Designing a minibinder for an oomycete YEATS domain protein

The target is a YEATS domain-containing protein from Oomycota.

Target sequence: MSNSRQKNVVVSKPILYGSVATFMGRKAEETKTHRWSIYLRGVNNEDLSYMISKVVISLHVSFANPVREPPYEVTELGWGEFEARIQIYFHDSNERPISIIHLLVLYPPNSQPASTKKVKL

Starting binder sequence: GLRIEVEKKDSNKVYEVEADEESKEEFIDALREAFEKAGVDEEDINIAFSFEEEGPYVQNAGVLIIRIYRN

The two are predicted to dock like this:
């Protein structure tokens, strides 16, 4: 119920956000070449619902109902890269929502076969 | 009142991740390092992703640190 107002308490929580995309193969046609997800996750499978009241993910206007309120992830089929907005709301109404602009990436800078790619920072 | 400070690290990077355990582990290790640079001391980071069995995956991932202060 109440916030911790008796001390200056710093609580630090790491959060992963991003997108993952897979090429659909046979559906590599004009309008639905990829299946992708945009997500928000805690580390070590931590459930963040104790502090996050909802997440709003805003997609490109071409999608039906582009403003989504998923638990923490939205999945779609599409063909284009766009900037999505991820908004994080807190249970404490005194806290401003956090807004992130996330670029959905479908294509690596240099396309590669599945057998040769490496993760880089 | 309470105040939230968000630190979005410049760790937002595009990863090409193969559908094998080594590639997934390298992706997880990269994220762990990004969190460590942001000042999060997590010894083991376990992030479960469901991957399709088809071809490579393209990840664009970033790190946030949410800090809550008391005024």
């Amino acid at each position: 119920m109440s916030n911790s107002r008796q001390k200056n308490v710093v609580v630090s929580k790491p959060i992963l956000y991003g997108s993952v995309a897979t090429f659909m193969g046979r559906k590599a046609e004009e309008t639905k070449t990829h299946r992708w997800s945009i997500y928000l996750r805690g580390v070590n499978n931590e459930d963040l619902s104790y502090m996050i009241s909802k997440v709003v993910i805003s997609l490109h206007v071409s999608f039906a109902n582009p403003v989504r309120e998923p638990p923490y992830e939205v999945t779609e089929l599409g063909w284009g890269e766009f900037e999505a907005r991820i908004q994080i709301y807190f249970h404490d109404s005194n806290e401003r929502p956090i807004s992130i602009i996330h670029l959905l990436v479908l294509y690596p800078p240099n396309s590669q076969p599945a057998s040769t790619k490496k993760v880089k920072l | 009142g309470l105040r939230i400070e968000v630190e979005k690290k410049d760790s937002n990077k595009v990863y090409e991740v193969e559908a094998d355990e080594e590639s997934k582990e390298e992706f997880i290790d990269a994220l762990r390092e990004a969190f460590e640079k942001a000042g999060v001391d997590e010894e083991d980071i376990n992030i479960a992703f469901s991957f399709e069995e088809e071809g490579p995956y393209v990840q664009n991932a970033g790190v946030l640190i949410i800090r809550i202060y008391r005024n």

All structures and binding effects here are computed predictions, not measurements.

Q: What does I45V do in a loop of the binder?

A: It is predicted to be strongly deleterious. I45 rests against target V43, and with valine the binder has no reliable pose. Trimming one carbon may loosen a close hydrophobic fit. The starting design remains the running best.

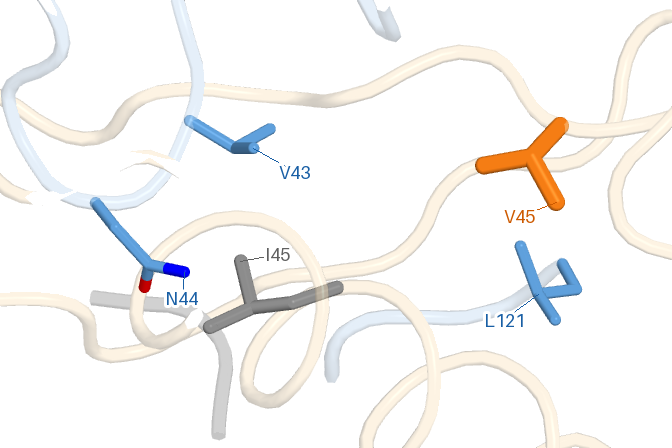
I45V, overlaid on the earlier pose near target V43, N44 and L121, with the old side chain gray, the new one orange and target residues blue. In every panel, a dashed line is a polar contact in that particular model; the text counts only contacts that most of the models share.

Q: How does Y57K fare, on the binder's third strand?

A: This swap is predicted to be highly deleterious. The tyrosine lies against target V20 and T22, while the lysine design cannot be placed with confidence. A flexible, charged chain is probably a poor substitute for a broad ring on that surface.

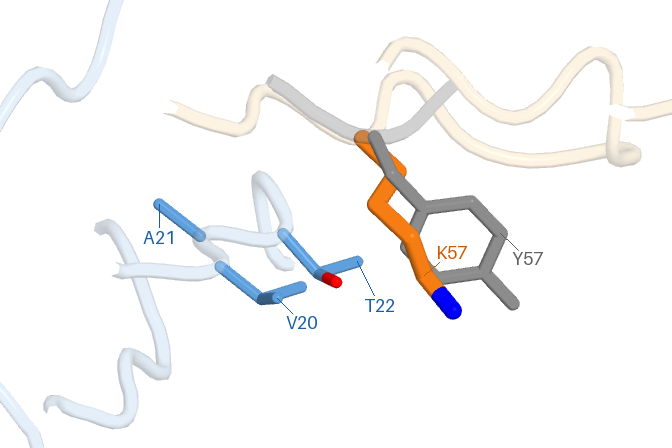
Y57K beside target V20, A21 and T22.

Q: What about Y69R, toward the other end of that strand?

A: The predicted effect is strongly deleterious. Y69 leans on target V10, and arginine leaves the complex uncertain. Valine offers nonpolar surface to a ring but nothing to pair with a charge, which may explain the loss.

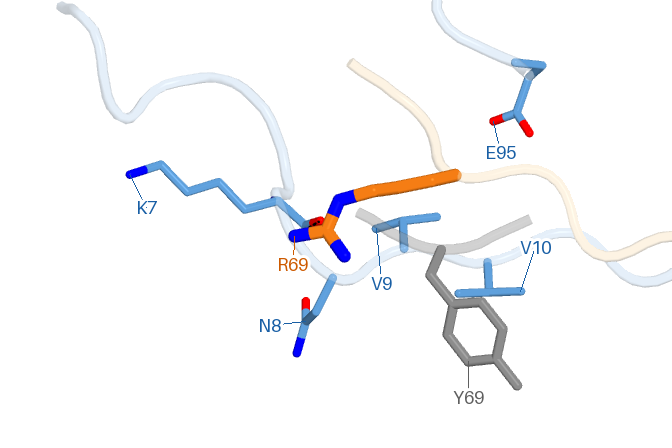
Y69R with target K7, N8, V9, V10 and E95.

Q: What happens with R3Y, on the binder's first strand?

A: It is predicted to be deleterious. R3 only grazes target E95, yet the tyrosine design has no dependable pose. Losing a loose attraction between opposite charges could contribute, though so faint a contact is thin evidence.

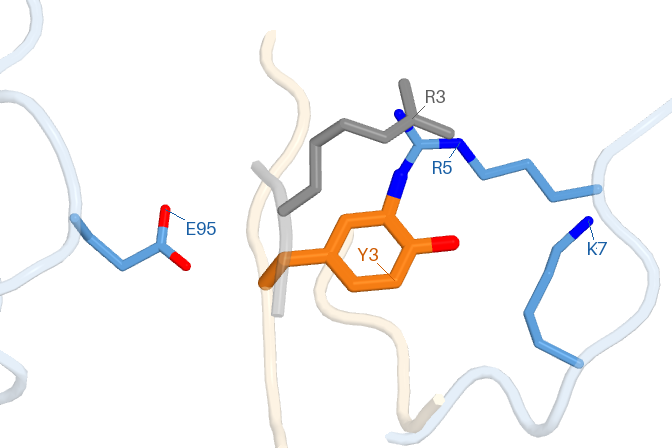
R3Y near target R5, K7 and E95.

Q: How does N46D/V63I do, pairing a loop swap with one on the third strand?

A: Together they are predicted to be strongly deleterious. N46 makes backbone hydrogen bonds with target N44, while V63 just brushes target I15 and Y17. With a new negative charge at one site and more bulk at the other, no convincing complex emerges. This design alone cannot separate the two effects.

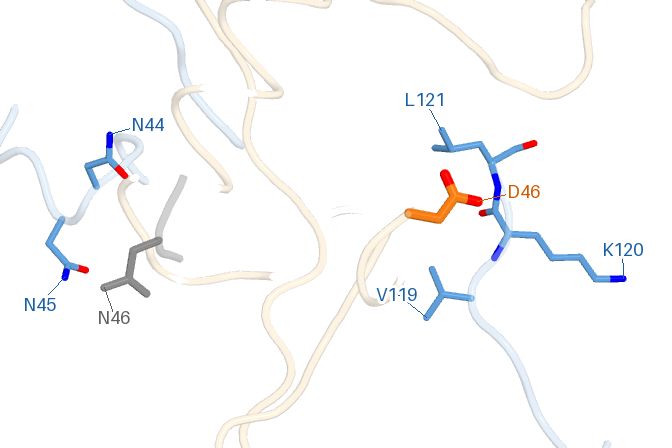
N46D, overlaid on the earlier pose near target N44, N45 and K120.

Q: And F35I/L64E, in the binder's first helix and third strand?

A: The pair is predicted to be severely deleterious. F35 covers target P14, I15, L16 and V43. L64 pairs its backbone with target I15 and nestles among I15, Y17 and I100. After the swaps, the binder's position is unresolved. Either removing the ring or putting a charge into a hydrophobic patch could be responsible.

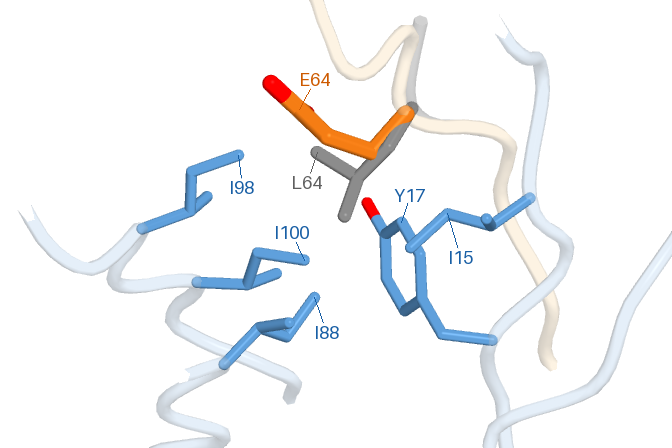
L64E among target I15, Y17, I88, I98 and I100.

Q: What does F27L do, also in the first helix?

A: It is predicted to be strongly deleterious. F27 has no lasting contact with the target, so the contacts do not explain why the leucine design lacks a reliable pose. The ring might support the binder's own fold.

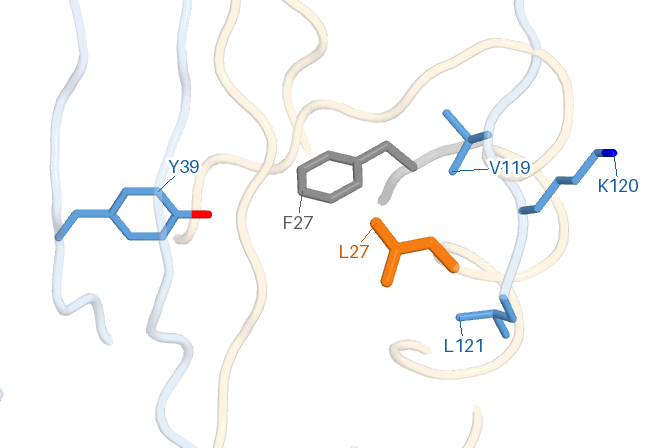
F27L, overlaid on the earlier pose with target Y39, V119, K120 and L121.

Q: How does Q59Y fare, on the third strand?

A: This swap is predicted to be strongly beneficial. Glutamine touches target V20 and hydrogen bonds to target Y39. Tyrosine keeps the V20 contact without that bond, and binder I66 loses touch with target I98. The contacts alone do not explain the gain, but a ring may cover V20 better, and tyrosine generally suits a beta strand. The Q59Y design becomes the running best, and later swaps build on it.

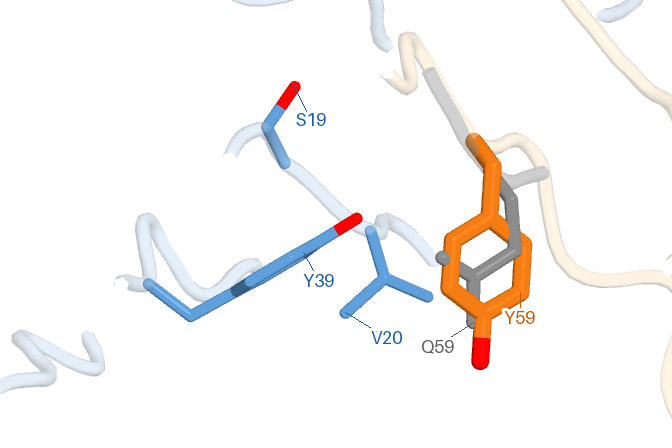
Q59Y beside target S19, V20 and Y39.

Q: What about E16P, on the binder's second strand?

A: The prediction is a strongly deleterious effect. E16 sits against target P108, and the proline design cannot be positioned reliably. Proline lacks a backbone hydrogen bond donor and may disturb the strand, though losing glutamate could matter in itself.

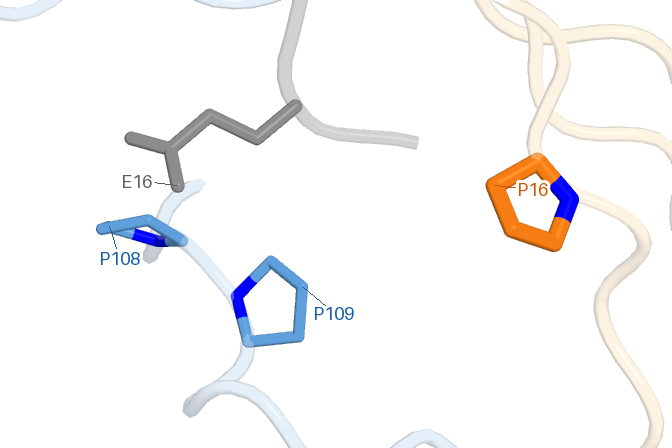
E16P, overlaid on the earlier pose near target P108 and P109.

Q: What happens with I66V, on the third strand?

A: It is predicted to be neutral. Valine keeps the backbone bond to target K13 and the contacts with target I15 and M51, but no longer reaches F90. Binder P56 also loses its backbone hydrogen bond to target T22. The remaining hydrophobic contact seems sufficient, and the running best keeps I66.

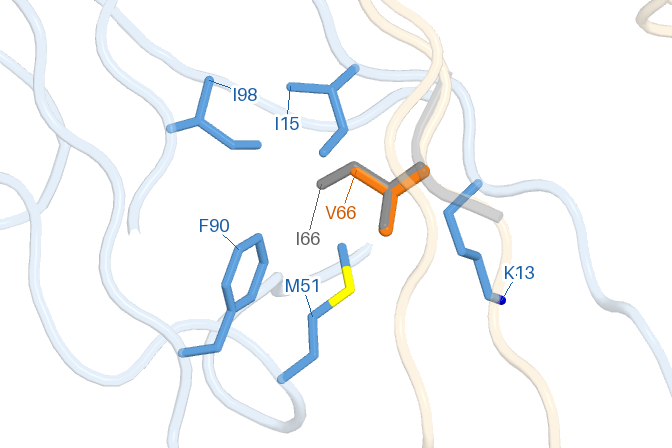
I66V with target K13, I15, M51, F90 and I98.

Q: How does V58I do, near the start of the third strand?

A: The predicted effect is neutral. Both residues pair their backbone with target A21 and lie against the target loop from V105 to P108. Binder I47 gains a contact with target L16. The extra carbon appears to fit without clear benefit, so the running best is unchanged.

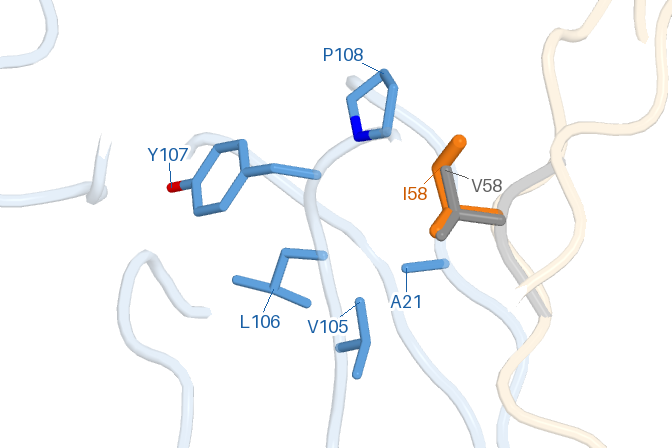
V58I beside target A21, V105, L106, Y107 and P108.

Q: And V58I/A61I, both on that strand?

A: This design is predicted to be deleterious. I58 keeps most of valine's contacts but loses target Y107. A61 skims target Y17 and Y39, and isoleucine adds only glancing contact with L16 and G18. Binder R3 gains a salt bridge to target E95, while binder F35 and F49 lose target I15 and Y39, respectively. Since V58I alone is neutral, A61I is the likely cause, perhaps because its bulk displaces neighbors.

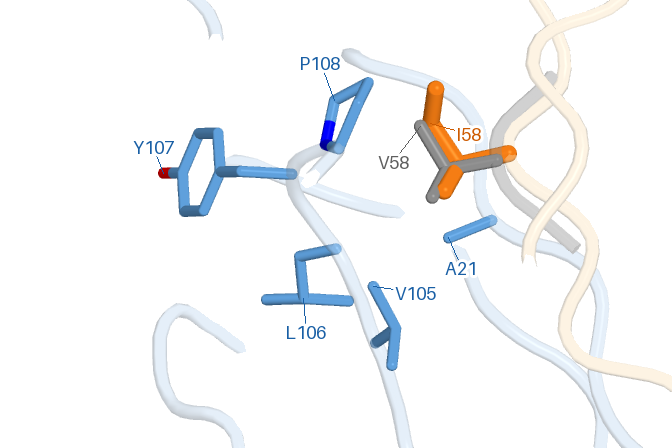
The V58I swap of V58I/A61I, with target A21 and V105 through P108.

Q: What does V63I do by itself?

A: It is predicted to be neutral and is not kept. V63 grazes target I15, L16 and Y17, while isoleucine grazes only I15 and Y17. Binder F35 also loses target L16. This points to N46D as the trouble in the earlier pair, although that design lacked Q59Y.

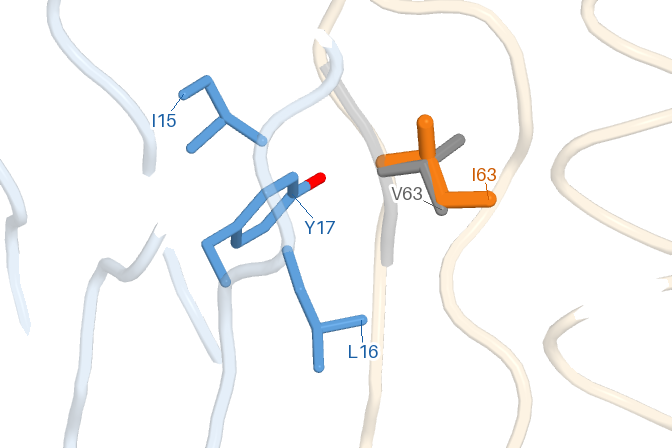
V63I near target I15, L16 and Y17.

Q: How does E16W fare, back on the second strand?

A: Tryptophan is predicted to be highly deleterious. Where glutamate meets target P108, the large ring yields no trustworthy pose. With two very different replacements faring badly, glutamate itself may matter, possibly through its charge: in the starting design it forms a salt bridge with target K117.

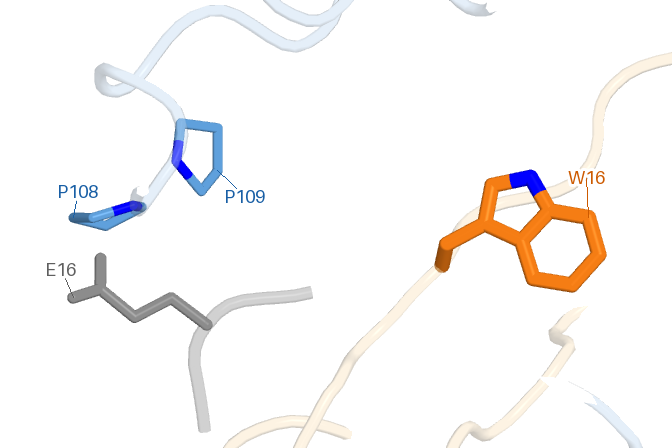
E16W, overlaid on the earlier pose near target P108 and P109.

Q: What about R70Y, at the end of the third strand?

A: The swap is predicted to be neutral. R70 pairs its backbone with target N8 and touches V10, whereas tyrosine pairs with target N8 and V9 and rests on V9. Binder Y69 moves from target V9 to V10, and binder I66 regains target I98, but binder I68 loses its backbone bond to V10 and its packing against V11. These exchanges seem to cancel, and R70 stays.

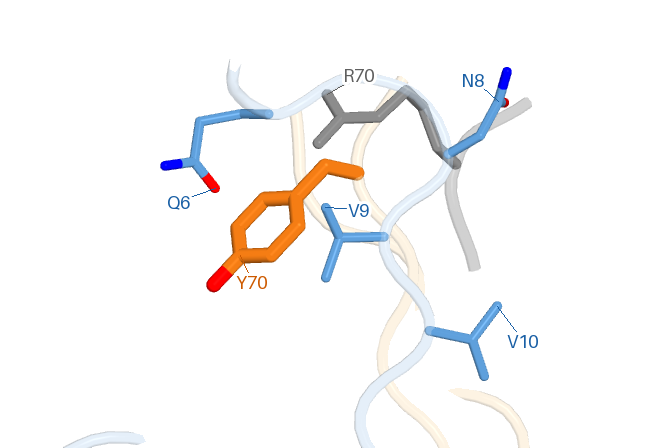
R70Y with target Q6, N8, V9 and V10.

Q: What happens with L2G, on the first strand?

A: A neutral outcome is predicted. Leucine only brushes target V10 and E95, and glycine makes no persistent contact, so there is probably little to lose. The running best keeps L2.

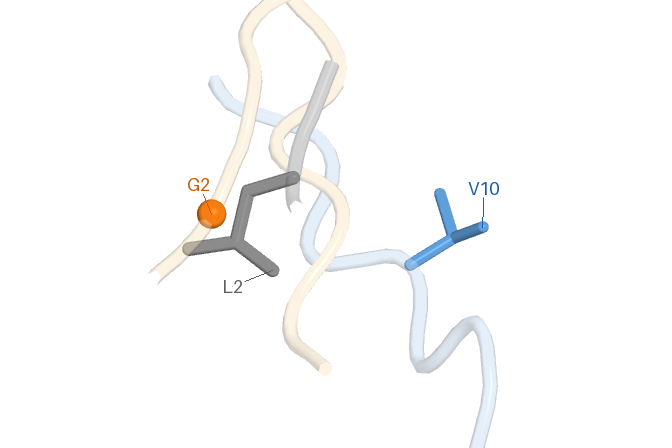
L2G near target V10.

Q: How does E42A/V58I do, combining loop and strand swaps?

A: The pair is predicted to be beneficial. E42 has no stable target contact, whereas alanine settles against target P14. I58 keeps the backbone bond to target A21 and touches V105, L106 and P108, but not Y107. Binder R3 and E5 gain salt bridges to target E95 and K7, respectively, and binder D44 gains a backbone bond to target N44. Since V58I alone is neutral, E42A appears to make the difference, at least alongside I58. A small nonpolar group may suit the proline ring better than a carboxylate. This design becomes the running best.

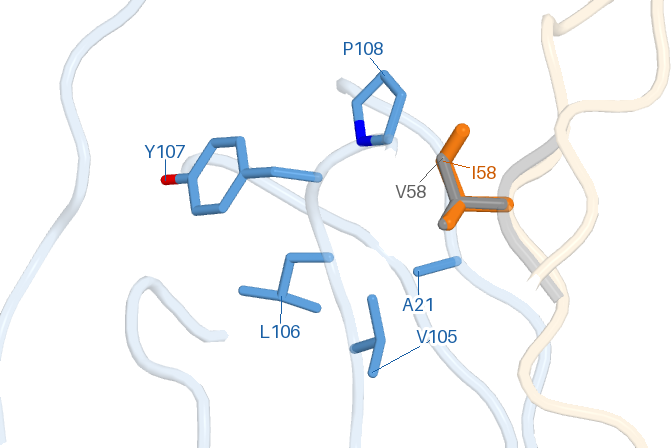
The V58I swap of E42A/V58I, with target A21 and V105 through P108.

Q: What does V40S/R67E do, in a loop and the third strand?

A: It is predicted to be strongly deleterious. V40 rests on target P14, while serine has no lasting contact. R67 hydrogen bonds to target S12, but in a shifted pose E67 forms a salt bridge with target K118 and backbone bonds with V119 and L121. Binder I66 regains target I98, yet binder R3 loses its salt bridge and binder I4 loses its hold on target F90 and E95. The new contacts apparently fail to compensate, and neither swap can be singled out.

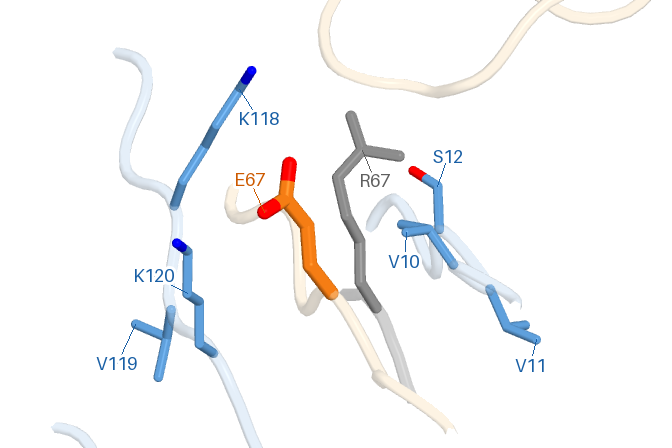
R67E with target V10, V11, S12, K118, V119 and K120.

The best design overall is E42A/V58I/Q59Y. It has a confidently modelled interface, and its swaps together are predicted to be strongly beneficial relative to the start.

Final binder sequence: GLRIEVEKKDSNKVYEVEADEESKEEFIDALREAFEKAGVDAEDINIAFSFEEEGPYIYNAGVLIIRIYRN

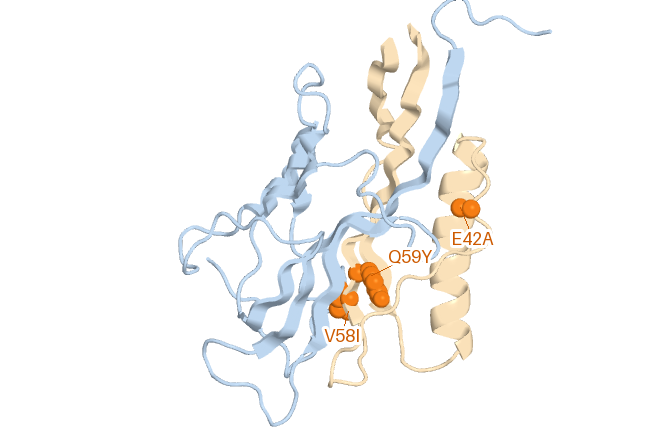
The final complex, with the target pale blue, the binder pale orange and side chains that differ from the start as orange spheres.

For this target, the predictions favor a long binder strand, positions 57 to 70, whose backbone pairs with the target between N8 and A21. Along it, they favor tyrosines at 57 and 59 over target V20, and another at 69 near target V9 and V10. Aliphatic side chains fill in between: leucine at 64 against target I15, Y17 and I100, and either valine or isoleucine at 58 and 66.

Beside that strand, target P14, L16 and V43 appear to want nonpolar partners, supplied by binder L31, F35, V40, a small A42 and I45. Binder R3 and E5 meet opposite charges on the target. The predictions also favor keeping binder E16 and F27, despite little or no direct contact, while positions 2, 63 and 70 tolerate the single swaps tried.

They disfavor positive charges in place of binder Y57 or Y69, shortening I45 and, probably, bulk at 61. Polar or acidic swaps at binder positions 40, 46, 64 and 67, and losing the ring at 35, also call for caution, though that evidence comes only from paired swaps.